The target was a PhnB-like domain-containing protein: MTSKLTPYITLEGNTKDAIQFYEQAIGAKVLSLITYGEMPDMPSTFTDDYKSLVAHAKLQVGESELMFSDAPWGSPIADGKRVTICITSNEVEQSKRIYDALQQGGQVNIPFKEEPFSPGFGDVTDKFGITFQIFTEFQN

The starting binder was a nanobody (VHH), numbered sequentially along its chain: QLQLVESGGGLVQAGGSLRLSCTASGSWDGMGWFRQGPGKEREFVAVINWDGSFTYYVDSVKGRFTISRDNAKNTLYLQMNSLKSEDTAVYYCAAIWPFFKLFSYWGKGTRVTVSS

The predicted pose of the binder on its target:
Amino acid sequence: MTSKLTPYITLEGNTKDAIQFYEQAIGAKVLSLITYGEMPDMPSTFTDDYKSLVAHAKLQVGESELMFSDAPWGSPIADGKRVTICITSNEVEQSKRIYDALQQGGQVNIPFKEEPFSPGFGDVTDKFGITFQIFTEFQN
Amino acid sequence: QLQLVESGGGLVQAGGSLRLSCTASGSWDGMGWFRQGPGKEREFVAVINWDGSFTYYVDSVKGRFTISRDNAKNTLYLQMNSLKSEDTAVYYCAAIWPFFKLFSYWGKGTRVTVSS
Repeated sequence: MTSKLTPYITLEGNTKDAIQFYEQAIGAKVLSLITYGEMPDMPSTFTDDYKSLVAHAKLQVGESELMFSDAPWGSPIADGKRVTICITSNEVEQSKRIYDALQQGGQVNIPFKEEPFSPGFGDVTDKFGITFQIFTEFQN
Repeated sequence: QLQLVESGGGLVQAGGSLRLSCTASGSWDGMGWFRQGPGKEREFVAVINWDGSFTYYVDSVKGRFTISRDNAKNTLYLQMNSLKSEDTAVYYCAAIWPFFKLFSYWGKGTRVTVSS
């Protein structure tokens, strides 16, 4: 199985504006978008400003895809985390090998382990300051 | 699967203090405290992001409650000072998963009762 790379862009609350801009500027098409207010079990007492933030969006740009989110609550984004690269595979051992290699001389943000959404997931900033999500898909 | 386990609830006199804990078994982008008083809907109390650089509180608890985290223990805290009878509720911990923020999880809750 081959790895797939997807840019993951995190913004501080203006993702909807950015999406409109990219639709015009680079011909992006929204494939999916969910707000924090549309998430299951979101309490009604959150303000409309927080509910309208984008929890996750995926755009098609030509033969490529982009992913977007607003940081939860519109919170500040740590250095090196605004644009990150998701490396997706369907084999846990391949993901683990990639994670182990990337962490050499870097910083572990999320240790590689099983999560409810992935049989193997980690988040690492490598020695060059580039942040990667290492994501394993569940096999069907 | 993420497991959220709250503890630290109990009976306390008005004006007193109590500290709630929530231990998570997985990773998260943000965590928060919510509460549900008798006959009321669940309401927001406080949230903190993954590195603790951002916190936000509902007005009724500002200055009295402090949210914090200990990443080494994967634990969220709520320090509650100057407690009032209006703070009586079941307190719930909630978390937002990293990466696919389509998931949120809730603990079973811990009861706080503030007596006069």

All structures and binding effects described here were computed rather than measured and would need experimental confirmation.

In round 1, given W97D, the model expected greatly improved binding relative to the starting design. Binder Trp97 had lain against target Pro116 and Phe117, whereas Asp97 touched only Phe117. Binder Leu2 now met target Pro116, binder Pro98 reached target Phe121, and binder Ser27 exchanged its contact with target Ile110 for a backbone hydrogen bond to Glu115. Removing the bulky indole may have let these residues settle around the target loop. W97D was carried forward.

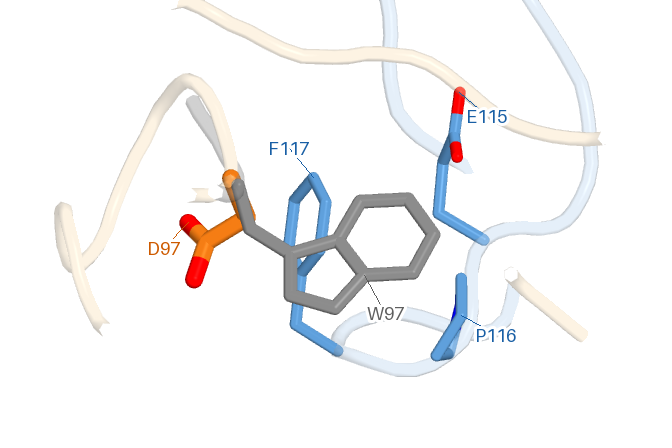
W97D beside target Glu115, Pro116 and Phe117, with the old side chain in gray, the new one in orange and target residues in blue. Only one of the repeated predictions is pictured each time, with dashes for its possible hydrogen bonds; the text goes by what most predictions agree on, which may be fewer bonds.

In round 2, the F54I+Y56F+K101G variant was predicted to lose much of the affinity of the best design so far. Binder Phe54 had rested on target Trp73, Ser75 and Pro76, binder Tyr56 on target Tyr50, and binder Lys101 on target Tyr36, Ala55 and Ser69. The variant could not be placed reliably on the target. An aromatic ring, a hydroxyl and a long charged side chain had gone at once, so the loss could not be assigned to any one of them. None of the substitutions was kept.

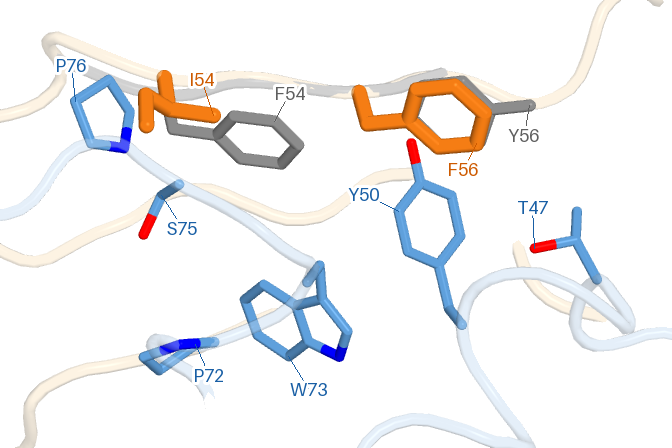
F54I and Y56F laid onto the earlier design's pose, near target Tyr50, Trp73, Ser75 and Pro76.

Round 3 flagged S104H as probably tighter in modelled binding than the best design so far. Neither serine nor histidine at binder position 104 made a persistent contact with the target, so the contacts did not explain the gain. S104H was retained alongside W97D.

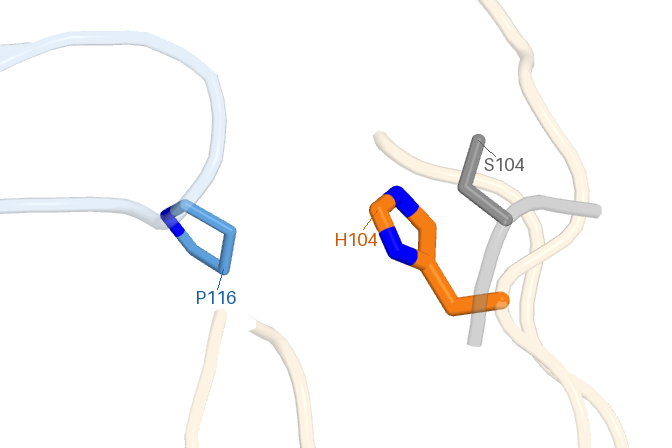
S104H near target Pro116.

In round 4, the F54R+F100V+K101R variant was computed to bind far worse than the best design so far. Binder Phe100 had touched target His56, Phe117 and Phe135, while binder Phe54 covered the target's Trp73 loop and binder Lys101 met target Tyr36 and Ala55. No dependable arrangement of the new complex emerged. The removal of two aromatic rings was a plausible cause, although this round did not separate the substitutions. The set was discarded.

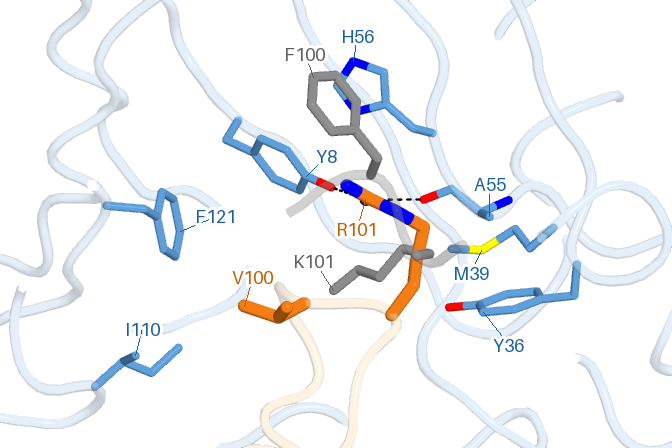
K101R and F100V among target residues including Tyr36, Met39, Ala55 and His56.

In round 5, the F99Q variant's predicted affinity sank far below that of the best design so far. Binder Phe99 had sat among target Tyr8, Met67, Cys86, Phe117, Phe121, Gln133 and Phe135. Gln99 preserved the backbone hydrogen bond to target Tyr8 but packed only against Phe135. The binder shifted, separating its Leu2 from target Pro116 and breaking the hydrogen bonds from its Ser27 to target Lys113 and Glu115. A flexible polar amide appeared to fill this largely hydrophobic pocket poorly, and Phe99 stayed.

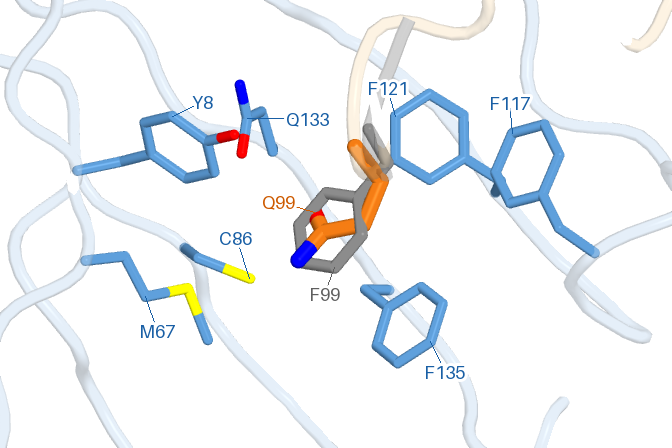
F99Q among target Tyr8, Met67, Cys86, Phe117, Phe121, Gln133 and Phe135.

Per the model, K101R in round 6 probably left affinity about level with the best design so far. Binder Arg101 kept the lysine's contacts with target Tyr36 and Ala55, reached Pro72 and hydrogen-bonded to Ser69. Binder Trp106 also gained a hydrogen bond to target Asp41. Either long, positively charged side chain seemed to suit the site, and the added contacts brought no evident benefit. This suggested that K101R alone had not caused the loss in round 4. Lys101 was kept.

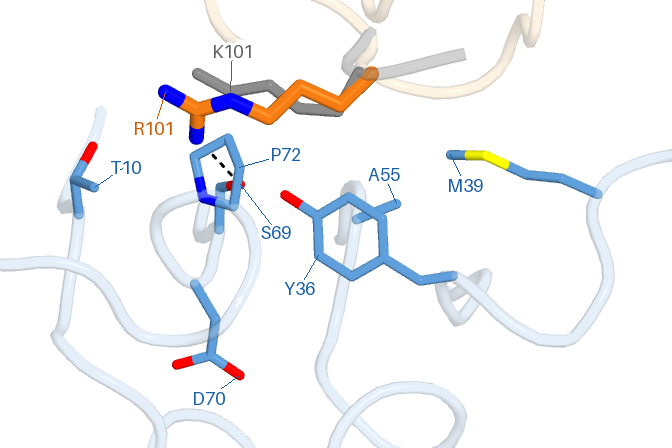
K101R near target Tyr36, Ala55, Ser69 and Pro72.

Given F100L in round 7, the model expected weaker binding than for the best design so far. Binder Leu100 still touched target His56 and Phe117 but, unlike the phenylalanine, did not reach Phe135. A new contact between binder His104 and target Pro116 evidently did not compensate. Because leucine is also hydrophobic, the result pointed to a preference for the reach or flat face of an aromatic ring. The substitution was dropped.

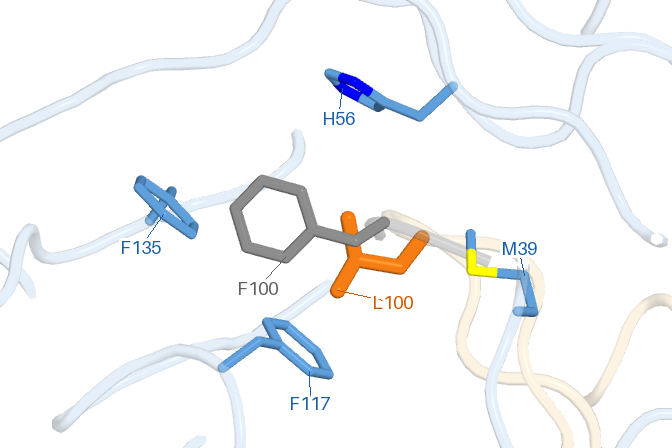
F100L beside target Met39, His56, Phe117 and Phe135.

In round 8, the W28T+F100W+L102N variant was predicted to gain affinity over the best design so far. Binder Trp100 maintained the contacts with target His56, Phe117 and Phe135, consistent with an aromatic preference there. Binder Asn102 only grazed target Met39, against which Leu102 had packed, and binder position 28 had no lasting contact before or after. The larger ring might have covered its site more fully, but no substitution could be credited individually. All three were carried forward.

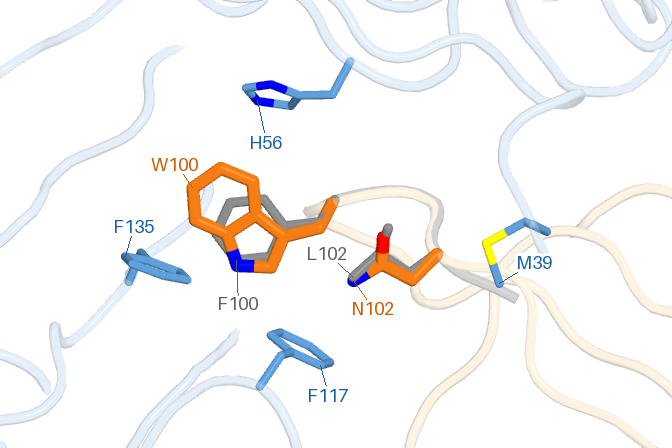
F100W and L102N beside target Met39, His56, Phe117 and Phe135.

Round 9 flagged G30L as much looser in predicted binding than the best design so far. Binder Gly30 had only brushed target Pro72 and Trp73, and Leu30 pressed against both. The binder moved, bringing its Phe44 onto target Trp73, but its Leu2 left target Pro116 and its Ser27 lost target Ile110 and the backbone hydrogen bond to Glu115. The added side chain probably acted as a wedge, gaining local contact at the expense of the wider fit. Gly30 was retained.

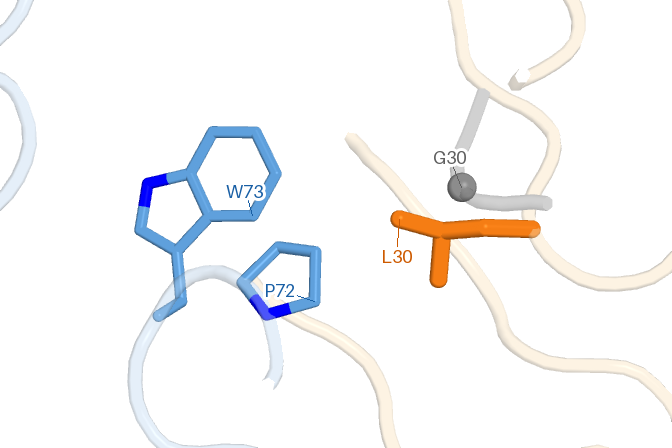
G30L next to target Pro72 and Trp73.

In round 10, the F99V variant bound the target far worse than the best design so far, according to the model. Binder Phe99 had occupied the pocket lined by target Tyr8, Cys86, Phe121 and their neighbours, whereas the valine variant had no well-defined binding position. Valine is nonpolar but short and branched, so hydrophobicity without the ring's size and shape appeared insufficient. It was not adopted.

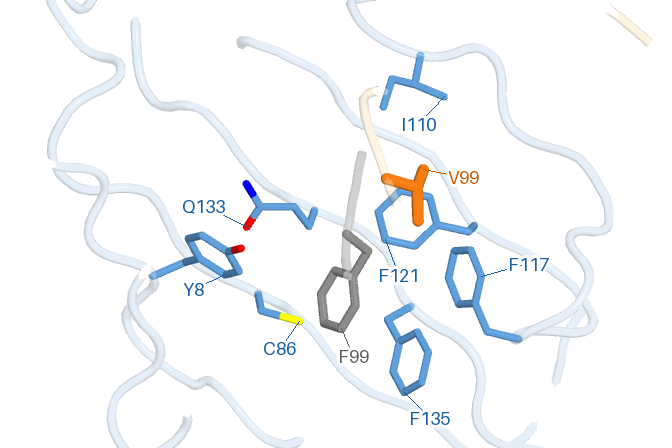
F99V among target residues including Tyr8, Cys86, Phe117, Phe121 and Phe135.

In round 11, the F54E variant's computed affinity fell far below that of the best design so far. The ring of binder Phe54 had lain across target Trp73, Ser75 and Pro76, and with glutamate the complex could not be modelled with confidence. A carboxylate is costly to remove from water, and this uncharged patch probably offered it little in return. Phe54 remained.

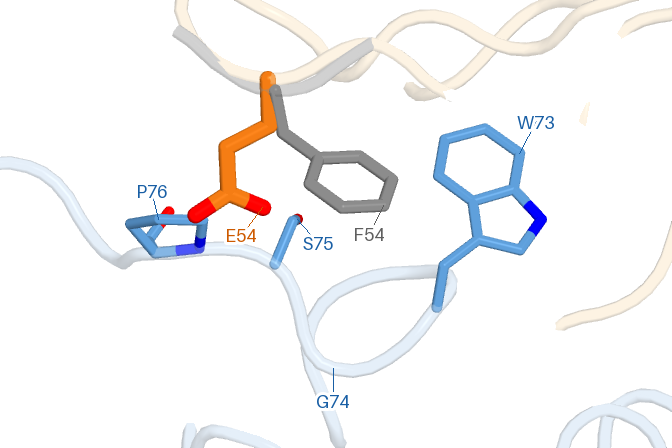
F54E laid onto the earlier design's pose, beside target Trp73, Gly74, Ser75 and Pro76.

Per the model, S53D+F54T+I96V in round 12 lowered affinity sharply from the best design so far. Binder Thr54 still touched target Ser75 and Pro76, and binder Val96 still touched target Tyr36 and Pro72, but both had lost their predecessors' contact with target Trp73. Binder position 53 made no stable contact as either residue. Uncovering the target tryptophan was a reasonable explanation, although the separate effects, including that of the added charge, were unresolved. The variant was set aside.

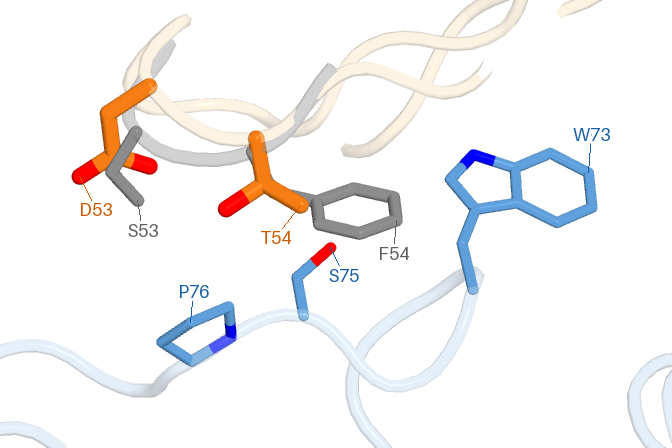
F54T and S53D near target Trp73, Ser75 and Pro76.

Given S27I in round 13, binding was expected to diminish relative to the best design so far. Binder Ser27 had touched target Ile110 and hydrogen-bonded to Lys113 and Glu115, whereas Ile27 formed a backbone-to-backbone hydrogen bond with target Asn109. In the shifted complex, binder Trp50 gained target Ile77 and Ala78, and binder Tyr56 gained target Tyr50. However, binder Leu2, Phe54 and Ile96 parted from target Pro116, Pro76 and Tyr36, respectively. A small hydroxyl-bearing residue seemed better suited to this charged target loop, and Ser27 was kept.

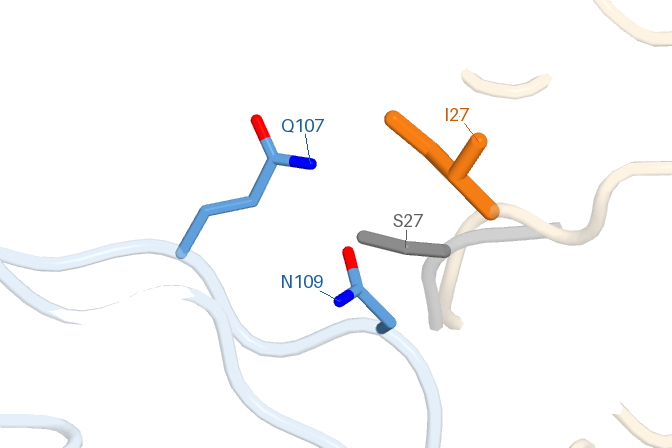
S27I near target Gln107 and Asn109, with the old binder laid onto the new pose.

In round 14, the F54R variant was predicted to lose affinity compared with the best design so far. Binder Arg54 only skimmed target Trp73, Gly74 and Pro76, in the loop on which the phenylalanine had rested. The binder repositioned, so that its Gln1 replaced Leu2 on target Pro116, its Val47 met target Phe46 and its Asn49 hydrogen-bonded to target Ser75, while its Ser27 lost target Ile110 and Lys113. The penalty was smaller than with glutamate, perhaps because arginine's longer chain and flat guanidinium group are more compatible with a tryptophan surface. F54R was not carried forward.

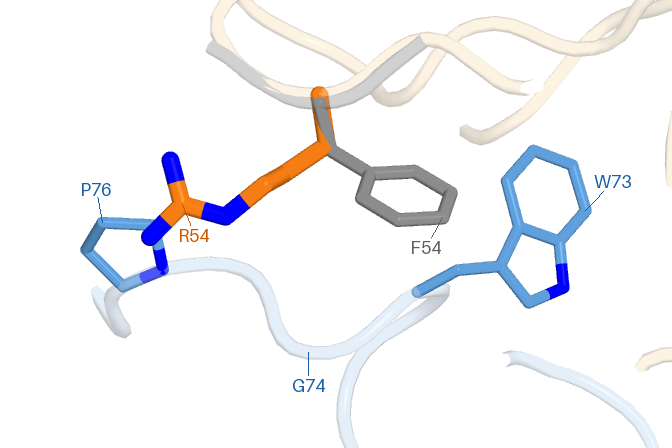
F54R near target Trp73, Gly74 and Pro76, with the old binder laid onto the new pose.

Round 15 flagged I96F as far looser in computed binding than the best design so far. Binder Ile96 had spanned target Tyr36, Pro72 and Trp73, and Phe96 no longer touched Tyr36. As the binder moved, its Phe103 gained target Trp73, but its Leu2 left target Pro116 and its Ser27 lost target Ile110 and Lys113. The rigid ring was probably too bulky for a space that accommodated a branched aliphatic chain. Ile96 stayed.

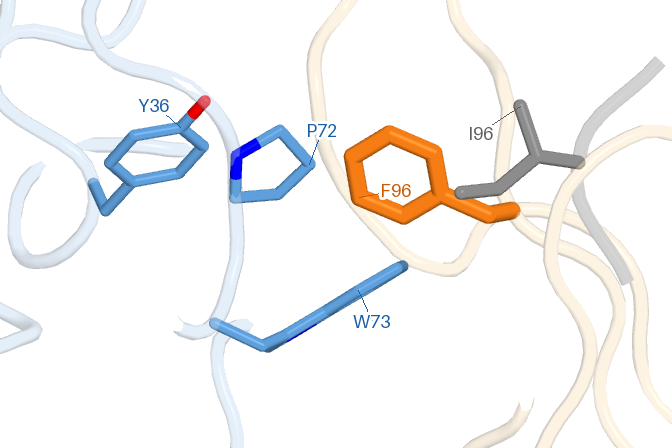
I96F beside target Tyr36, Pro72 and Trp73, with the old binder laid onto the new pose.

In round 16, the F99W variant was modelled as binding much worse than the best design so far. Binder Trp99 kept most of the phenylalanine's pocket contacts and added target His56, but lost Gln133 and the backbone hydrogen bond to Tyr8. The complex rearranged, bringing binder Trp50, Trp100 and Phe103 onto target Ala78, Met39 and Trp73, respectively. Binder Leu2 again left target Pro116, and binder Ser27 lost target Ile110 and Lys113. Together with the glutamine and valine results, this suggested a pocket closely matched to a phenyl ring. The substitution was rejected.

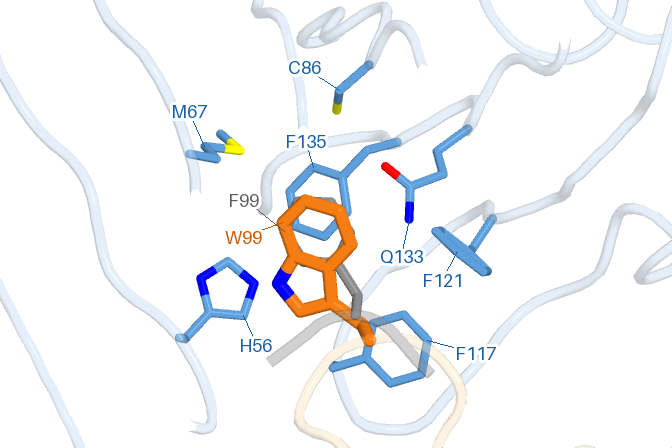
F99W among target His56, Met67, Cys86, Phe117, Phe121, Gln133 and Phe135.

In round 17, the P98L variant's predicted affinity dropped far below that of the best design so far. Binder Leu98 touched target Ile110, Phe117 and Phe121 just as the proline had, so the local contacts did not explain the loss. Binder Ser27, however, lost its contact with target Ile110 and its hydrogen bond to Lys113. Proline restricts the backbone and may have held the binder loop in a shape that presented Phe99 and Trp100 well. Pro98 was retained.

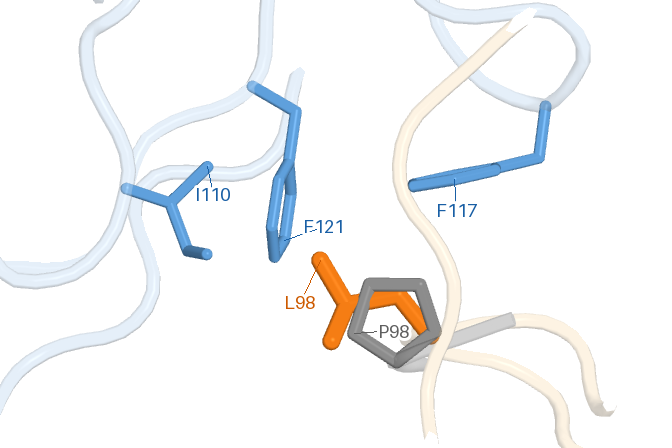
P98L beside target Ile110, Phe117 and Phe121.

The best design overall was that of round 8, which carried W28T+W97D+F100W+L102N+S104H. It was predicted to bind far better than the starting design, and its interface was modelled with confidence.

Its sequence was: QLQLVESGGGLVQAGGSLRLSCTASGSTDGMGWFRQGPGKEREFVAVINWDGSFTYYVDSVKGRFTISRDNAKNTLYLQMNSLKSEDTAVYYCAAIDPFWKNFHYWGKGTRVTVSS

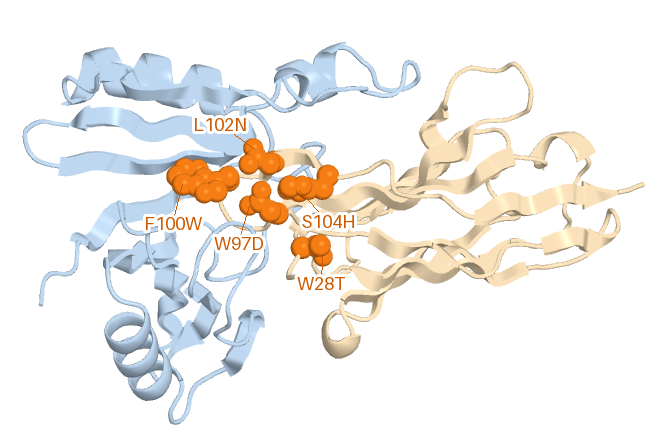
The whole final complex, with the target in pale blue, the binder in pale orange and the side chains that differ from the start as orange spheres.

Taken together, the predictions favored an interface built on binder positions 96 to 101, with a second anchor at position 54. Phenylalanine was preferred at 99, where it filled the pocket around target Tyr8, Met67, Cys86 and Phe121 and hydrogen-bonded to Tyr8 through its backbone. It was best flanked by proline at 98 and an aromatic residue at 100 that reached target His56, Phe117 and Phe135. Binder position 97 favored aspartate over tryptophan, and 101 accepted lysine or arginine. Binder Phe54 and Ile96 supplied nonpolar cover for target Trp73, while the small, polar binder Ser27 hydrogen-bonded to target Lys113 and Glu115. Histidine was favored over serine at binder position 104 for reasons the contacts did not reveal.

The predictions disfavored charge at binder position 54, a smaller, larger or polar replacement for Phe99, leucine at 98 or 100, and extra bulk at 27, 30 or 96. New contacts did not compensate when the binder shifted and its Leu2 and Ser27 loosened their hold on the target loop running from Lys113 to Phe117.